The target is a DUF4440 domain-containing protein from Alphaproteobacteria.

Target sequence: MDDDRVWSFEKSLWTGDPDHYRELVDDECLMALPQPPYVFGGAQAIEAVANTPRWSGVEFDDGRIARPQEGLIVIAYSVKASRGEETYEAHCTSTYRRLSHEEWRVVQHQQTPRILAPVVDEKR

Starting minibinder sequence: SREEERAAELAEALRLYREVKEEIRRRGLEENPEARAYLRALERYIEEGNYYAFMLTYGLWKASQ

Predicted starting complex, target first:
Amino acid sequence: MDDDRVWSFEKSLWTGDPDHYRELVDDECLMALPQPPYVFGGAQAIEAVANTPRWSGVEFDDGRIARPQEGLIVIAYSVKASRGEETYEAHCTSTYRRLSHEEWRVVQHQQTPRILAPVVDEKR
Amino acid sequence: SREEERAAELAEALRLYREVKEEIRRRGLEENPEARAYLRALERYIEEGNYYAFMLTYGLWKASQ
């Protein structure tokens, strides 16, 4: 799977396409996200995302791809996501494995929300 | 309009939040740490107007029940 295809698959996880999510998420997928229960499996993710509004704007930055062995792809990136006035920024990883020649699945995803510098207010 | 959509999202979030809170009370889980973490997160997302995170958290609650 070439680099452009990898990034397209990753973006499809953010845009909330339920058909792509069900096709892309591995039975053995594990995720760590910033909301409870924080750590969960792919089946829980598929069920939850199907009812979640989709992001309308997604931009990746600082993307990196590693291919530590045949049939295994690891990516890391920064994301800026938006939906109307809602915004979200995080640093993420995902891992993909090959099931067959043209079939790849995500087996790992993690989001670390961007930590913003606190606003210092001396009058509080 | 976008304003109507945001008002509908808030109304939906409040309704779903009350549903989760009632379920927790009915099951006697008010002191369960995991249940409390879900409620605190749902409350925070309502306060922040973060409908996406609210719905994802709610969906994860449902998937874990």

All structures and binding changes described here are computed predictions, unconfirmed by measurement.

The first trial makes Glu9→Phe in helix 1 of the starting binder, which serves as the initial reference. Glu9 forms a salt bridge with target Arg83. On a first prediction, the mutation seems to hurt binding badly. The variant cannot be placed on the target with confidence, plausibly because an aromatic ring cannot replace the charge pairing. Glu9 is retained.

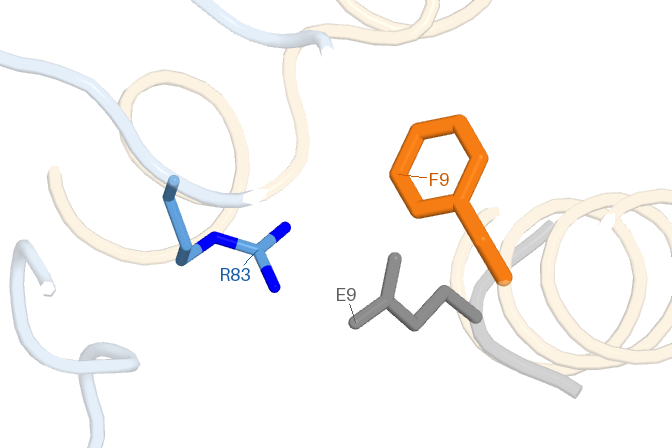
Glu9→Phe beside target Arg83, with the old side chain in gray, the new one in orange and the target in blue. Each close-up shows one of several predicted models, with close polar atoms joined by dashes; some don't hold up in repeat predictions, and the text doesn't count them.

The second trial combines Ala41→Glu in helix 2 with Ala53→Leu in helix 3. Ala41 rests against target Pro36, while Ala53 only grazes target Gln35. Modeling suggests that the binder loses much of its affinity, and neither mutation is kept. No reliable binding arrangement emerges. A carboxylate pressed against proline may be responsible, but the two effects cannot be separated.

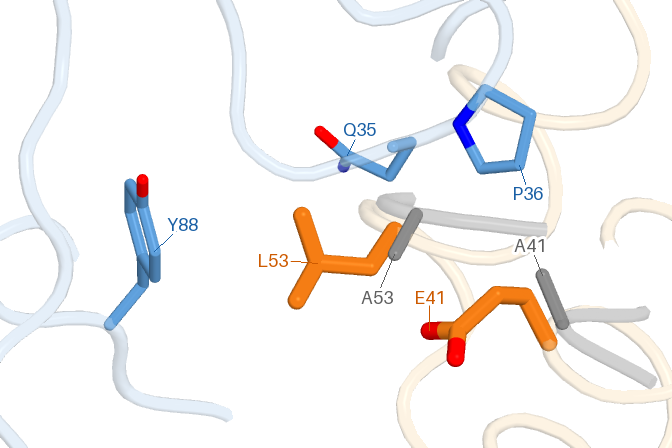
Ala41→Glu and Ala53→Leu with target Gln35, Pro36 and Tyr88.

Asn50→Glu alters the loop before helix 3, where the asparagine lightly touches target Glu86. Predicted affinity worsens sharply, so Asn50 stays. The variant's position on the target is uncertain, but repulsion between neighboring carboxylates is a reasonable explanation.

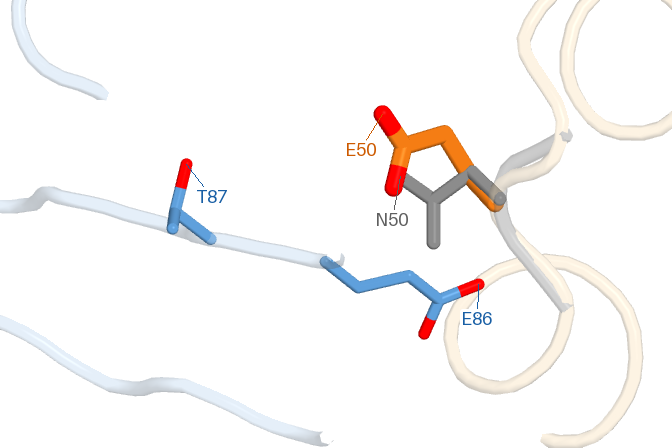
Asn50→Glu with target Glu86 and Thr87.

Gly59→Asn adds a side chain in helix 3, where glycine makes only marginal contact with target Ala48. On this prediction, the mutation would make binding much stronger. Asn59 lies against target Ala48 and Asn51 and forms hydrogen bonds to the Asn51 backbone and to target Thr52, although binder Leu60 loses contact with target Gln44 and binder Glu9 now sits near the like-charged target Glu86. The short amide probably fills an empty space while satisfying the polar groups around it. This variant becomes the reference.

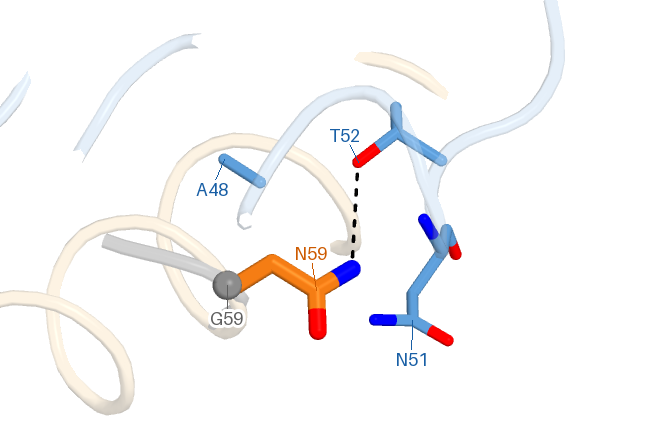
Gly59→Asn with target Ala48, Asn51 and Thr52.

The fifth trial makes Leu56→Val, changing a helix 3 residue that leans on target Gln35. Binding drops steeply, according to the model, and the leucine is kept. With no dependable complex to inspect, the cause must be inferred: valine may be too short to reach the target, and its β-branching is less suited to a helix.

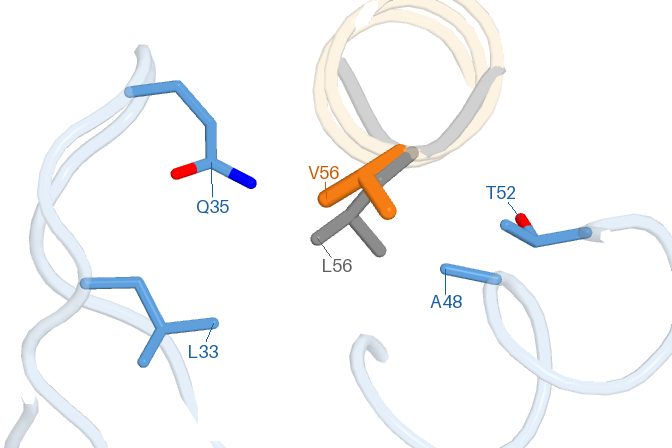
Leu56→Val with target Leu33, Gln35, Ala48 and Thr52.

Glu9→Val and Asn59→Ser are made together. Glu9 pairs with target Arg83 close to Glu86, and Asn59 engages target Ala48, Asn51 and Thr52. In the prediction, the pair seems to hurt binding severely, and both are discarded. The binder finds no convincing placement. Valine cannot form the salt bridge and serine is probably too short to reproduce the amide's hydrogen bonds, so either could account for the loss.

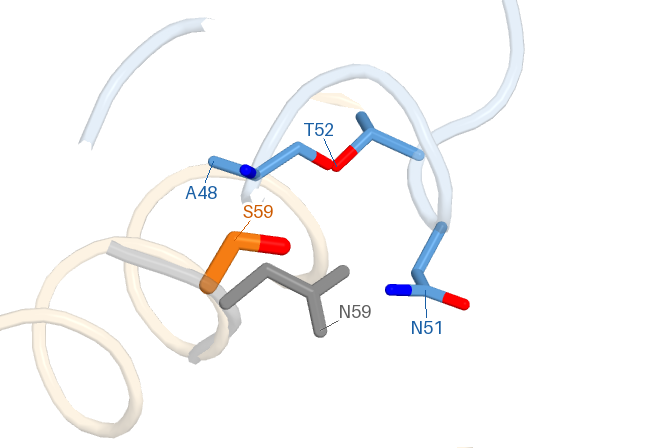
Asn59→Ser with target Ala48, Asn51 and Thr52.

Ala63→Asn lies near the end of helix 3, where the alanine sits against target Gln44 and Glu47. Modeling suggests a large loss of affinity, and the reference is unchanged. The binder adopts a different pose, in which Asn63 hydrogen-bonds to target Tyr38. The original site may have little room beyond a methyl group, and the new bond does not appear to compensate for the rearrangement.

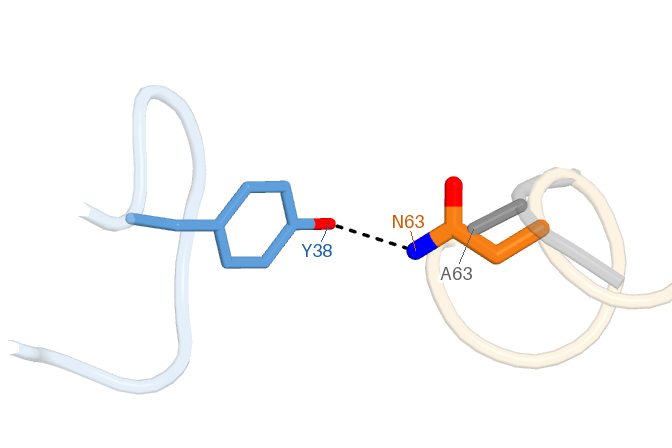
Ala63→Asn with target Tyr38.

The eighth trial makes Ala41→Lys, again replacing the methyl group that meets target Pro36. Computed affinity falls greatly, and Ala41 remains. No well-defined complex is obtained. Together with the earlier glutamate variant, this suggests that the close approach to proline suits a small nonpolar residue better than a long one of either charge.

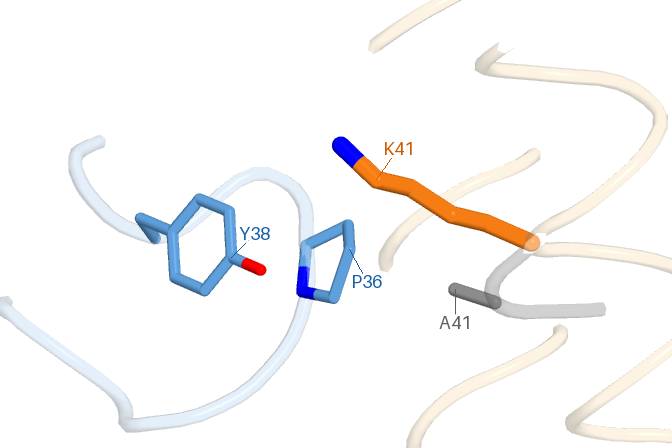
Ala41→Lys with target Pro36 and Tyr38.

The ninth trial pairs Ala37→Arg with Leu60→Ile. Ala37, in helix 2, just brushes target Pro36, whereas Leu60 nestles against target Pro37, Phe40 and Ala48. On this prediction, binding would be weaker, so neither is adopted. Arg37 makes only glancing contact with target Tyr38, Ile60 keeps the leucine's partners, and binder Glu9 is no longer close to target Glu86. These contacts do not explain the decline, though a β-branched residue may fit less well at position 60.

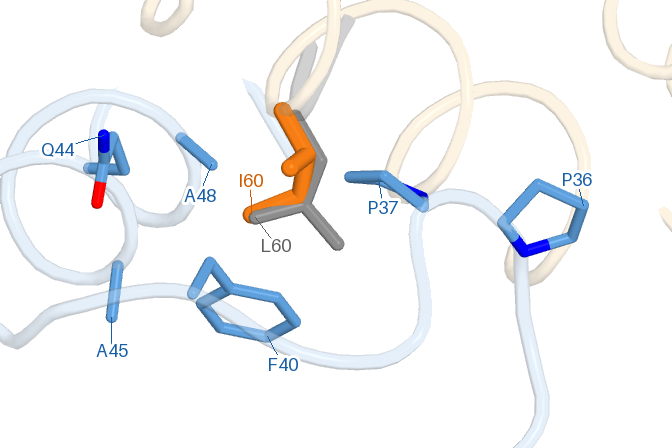
Leu60→Ile with target Pro36, Pro37, Phe40, Gln44, Ala45 and Ala48.

Leu60→Met changes the same leucine alone, in its patch of target Pro37, Phe40 and Ala48. Binding drops markedly in the model, and Leu60 stays. The variant has no trustworthy docked position. Since methionine and isoleucine are both hydrophobic, the patch probably selects for leucine's shape as well as its nonpolar character.

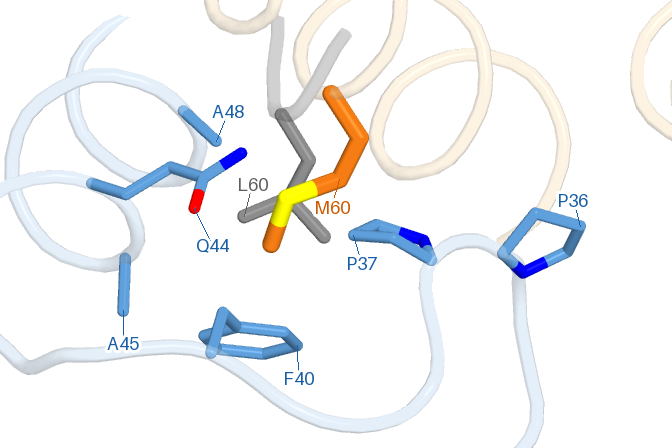
Leu60→Met with target Pro36, Pro37, Phe40, Gln44, Ala45 and Ala48.

The eleventh trial makes Tyr52→Phe and Leu56→Phe. Tyr52 lies against target Thr52, Pro53 and Trp55, hydrogen-bonds to that tryptophan, and bonds through its backbone to target Glu86; Leu56 contacts target Gln35. As modeled, the pair seems roughly neutral for binding and is not carried forward. Phe52 loses only the hydrogen bond to Trp55, while Phe56 reaches target Leu33, Phe40, Ala48 and Thr52 as well as Gln35. Binder Arg2 gains a salt bridge with target Glu85, and binder Leu60 regains target Gln44. The added contacts may offset the lost bond, or neither change may matter much.

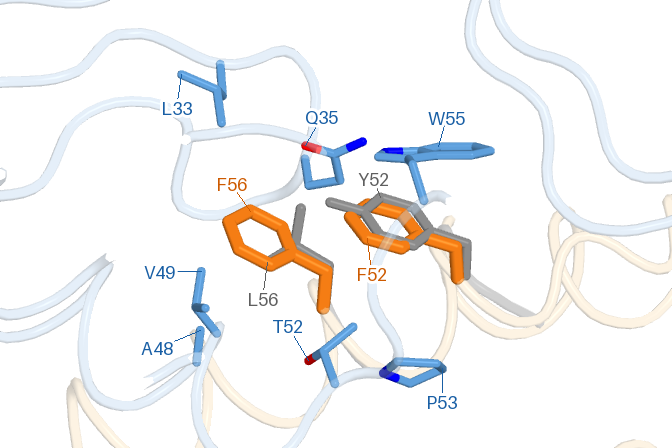
Tyr52→Phe and Leu56→Phe with target Leu33, Gln35, Ala48, Thr52, Pro53 and Trp55.

Asn59→Lys replaces the amide that touches target Ala48 and hydrogen-bonds to target Asn51 and Thr52. Modeling suggests that the binder loses a great deal of affinity, and Asn59 is retained. No bound arrangement is predicted with confidence. Lysine is longer, charged and unable to accept a hydrogen bond through its side chain, so it probably cannot match this compact polar site.

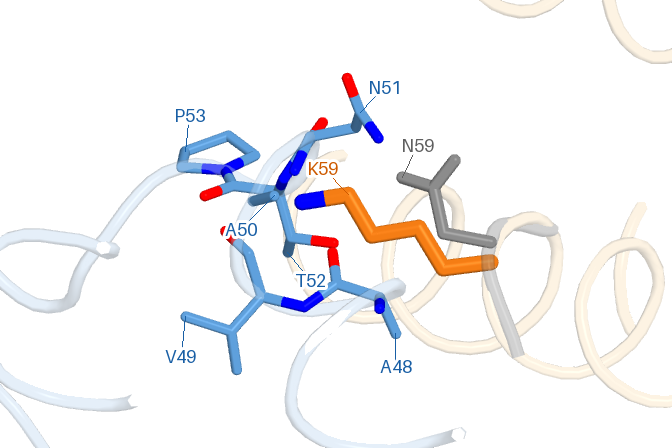
Asn59→Lys with the target stretch from Ala48 to Pro53.

The thirteenth trial makes Ala53→Gln, at a position with no persistent target contact in the current reference. Predicted affinity improves. Gln53 hydrogen-bonds to target Gln35, and binder Thr57 gains a hydrogen bond to the same residue. Glutamine appears to supply both the reach that alanine lacks and a polar partner for the target's amide, which the leucine of the second trial could not offer. The variant becomes the reference, carrying Gln53 and Asn59.

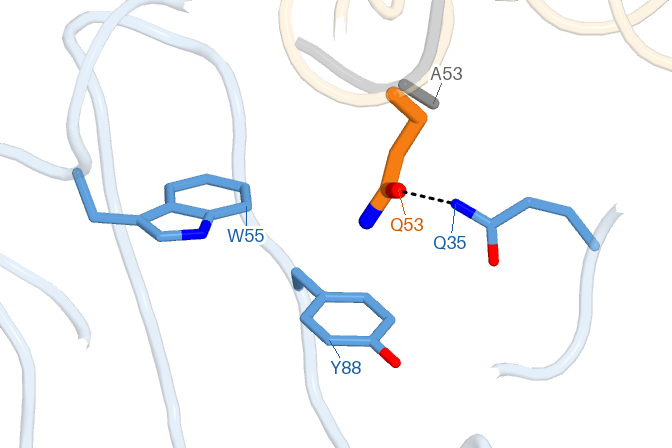
Ala53→Gln with target Gln35, Trp55 and Tyr88.

Gly49→Ser modifies a binder loop residue that scarcely reaches target Glu86. On this prediction, binding would be essentially no different. Ser49 makes the same faint contact, suggesting that a small side chain is tolerated here but has little to engage. The reference keeps glycine.

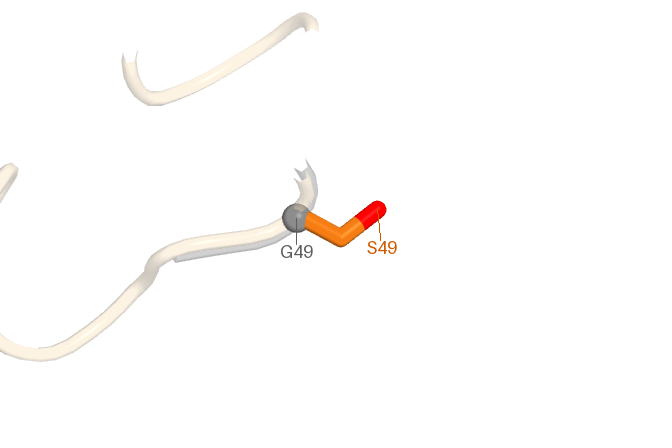
Gly49→Ser, with no target residue near enough to be drawn.

The fifteenth trial makes Tyr45→Leu in helix 2, where the ring lies against target Gln35. Binding drops, according to the model, and Tyr45 is kept. Leu45 still touches Gln35, and binder Arg44 gains a hydrogen bond to it, but those from binder Gln53 and Thr57 disappear. The tyrosine may hold the target glutamine in an orientation that suits helix 3.

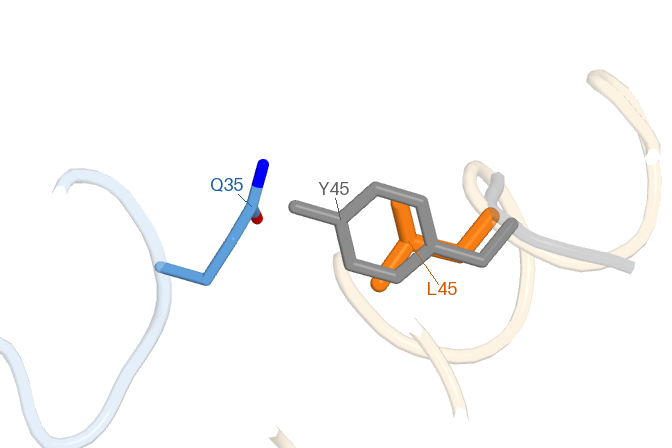
Tyr45→Leu with target Gln35.

Met55→Phe exchanges a helix 3 residue that rests on target Pro53. The computed effect on binding seems neutral, and methionine stays. Phe55 also covers Pro53, but binder Tyr51 loses its contact with that proline, so the ring may simply trade one nonpolar contact for another.

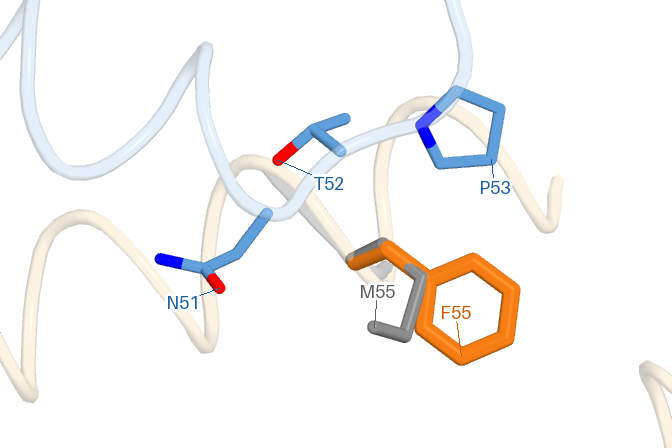
Met55→Phe with target Asn51, Thr52 and Pro53.

Tyr51→Phe removes the hydroxyl from a residue that contacts target Pro53 and makes a backbone hydrogen bond to target Glu86. Modeling suggests that the binder retains about the same affinity. Phe51 preserves both interactions, which implies that the hydroxyl contributes little. The reference keeps Tyr51.

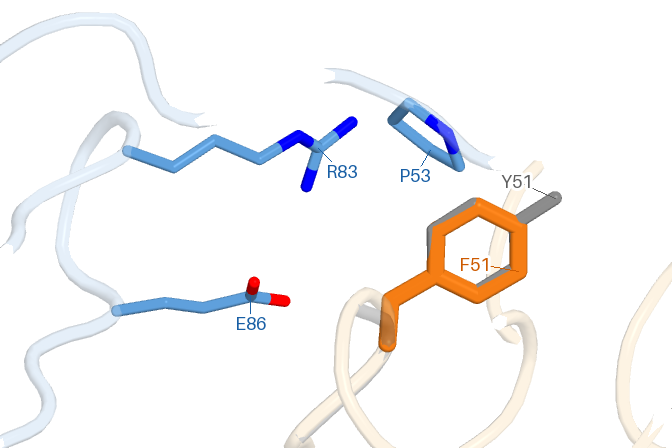
Tyr51→Phe with target Pro53, Arg83 and Glu86.

The eighteenth trial combines Glu34→Leu in helix 2 with Trp61→Tyr in helix 3. Glu34 has no consistent target contact, and Trp61 only skims target Pro37. Computed affinity improves, and both mutations enter the reference. Leu34 settles against target Pro37 and Tyr38, whereas Tyr61 makes no lasting contact. Binder Ala37 now meets target Pro36 and Tyr38, and the binder's own Tyr38 gains contact with target Pro37, although binder Thr57 loses its hydrogen bond and packing with target Gln35. Better nonpolar coverage of this target loop is the likely reason, but neither mutation is tested alone.

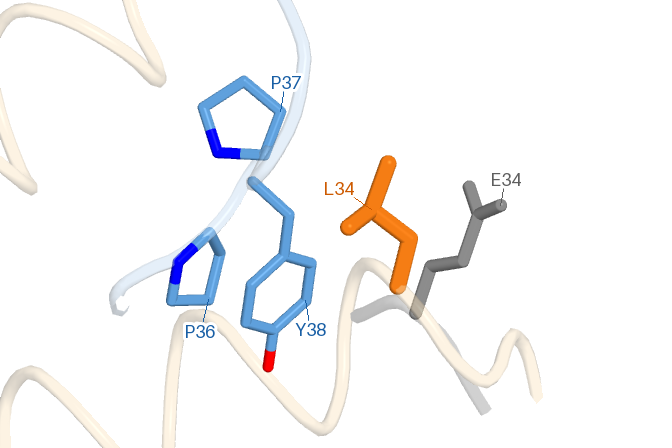
Glu34→Leu with target Pro36, Pro37 and Tyr38.

The nineteenth trial makes Ala37→Ser and Ala63→Lys. Ala37 sits against target Pro36 and Tyr38, and Ala63 against target Gln44 and Glu47. Modeled binding drops sharply, and both alanines are retained. The variant cannot be positioned reliably. Serine may put a hydroxyl into a nonpolar contact, and lysine may be too bulky despite the nearby glutamate, but their shares of the loss are unresolved.

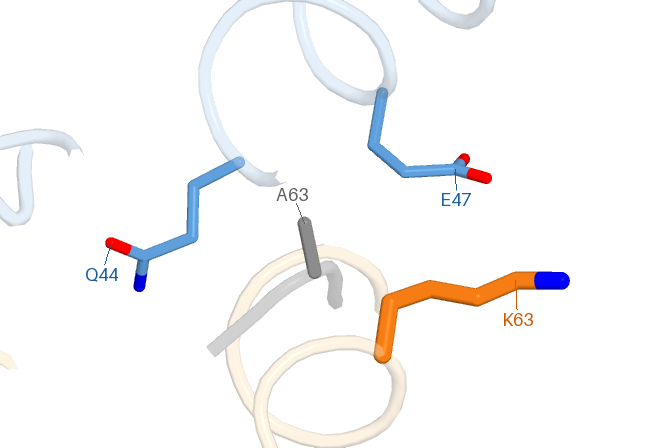
Ala63→Lys with target Gln44 and Glu47.

The best design overall is the reference established in the eighteenth trial, carrying Glu34→Leu, Ala53→Gln, Gly59→Asn and Trp61→Tyr. It is predicted to bind far better than the starting design, with a confidently modeled interface.

Final sequence: SREEERAAELAEALRLYREVKEEIRRRGLEENPLARAYLRALERYIEEGNYYQFMLTYNLYKASQ

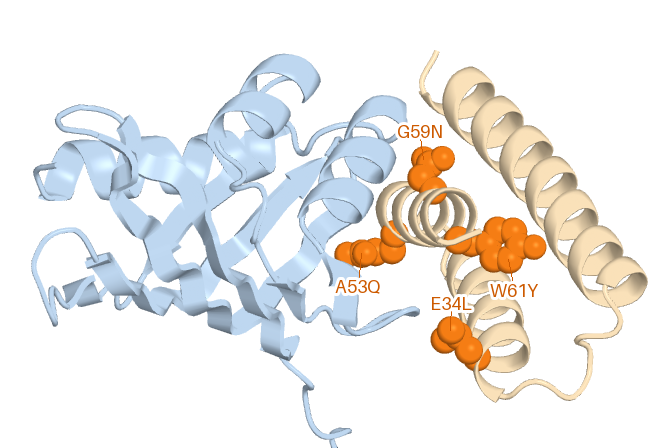
The whole final complex, with the target in pale blue, the binder in pale orange and the side chains that differ from the start as orange spheres.

Against this target, the predictions favor a binder that covers the loop from Gln35 to Tyr38 closely. Binder Leu34, Ala37, Tyr38 and Ala41 provide a largely nonpolar surface for the target's prolines and tyrosine, while target Gln35 is best served by tyrosine at binder position 45, a hydrogen-bonding glutamine at 53 and a hydrophobic residue larger than valine at 56. Further along helix 3, the predictions favor asparagine at 59, whose introduction beside target Asn51 and Thr52 gives the largest computed gain, leucine at 60 against target Pro37, Phe40 and Ala48, and alanine at 63. Aromatic residues at binder positions 51 and 52 and a hydrophobic one at 55 surround target Pro53, with some latitude in their identity, and an acidic residue at 9 pairs with target Arg83.

The predictions disfavor larger polar or charged residues at binder positions 41 and 63, a carboxylate at 50 beside target Glu86, removal of the charge at 9, and replacement of the amide at 59. Even conservative hydrophobic exchanges can be costly at 56 and 60, and additional contacts alone do not ensure stronger predicted binding. The favored side chains are those that match both the space and the polarity of the surface they face.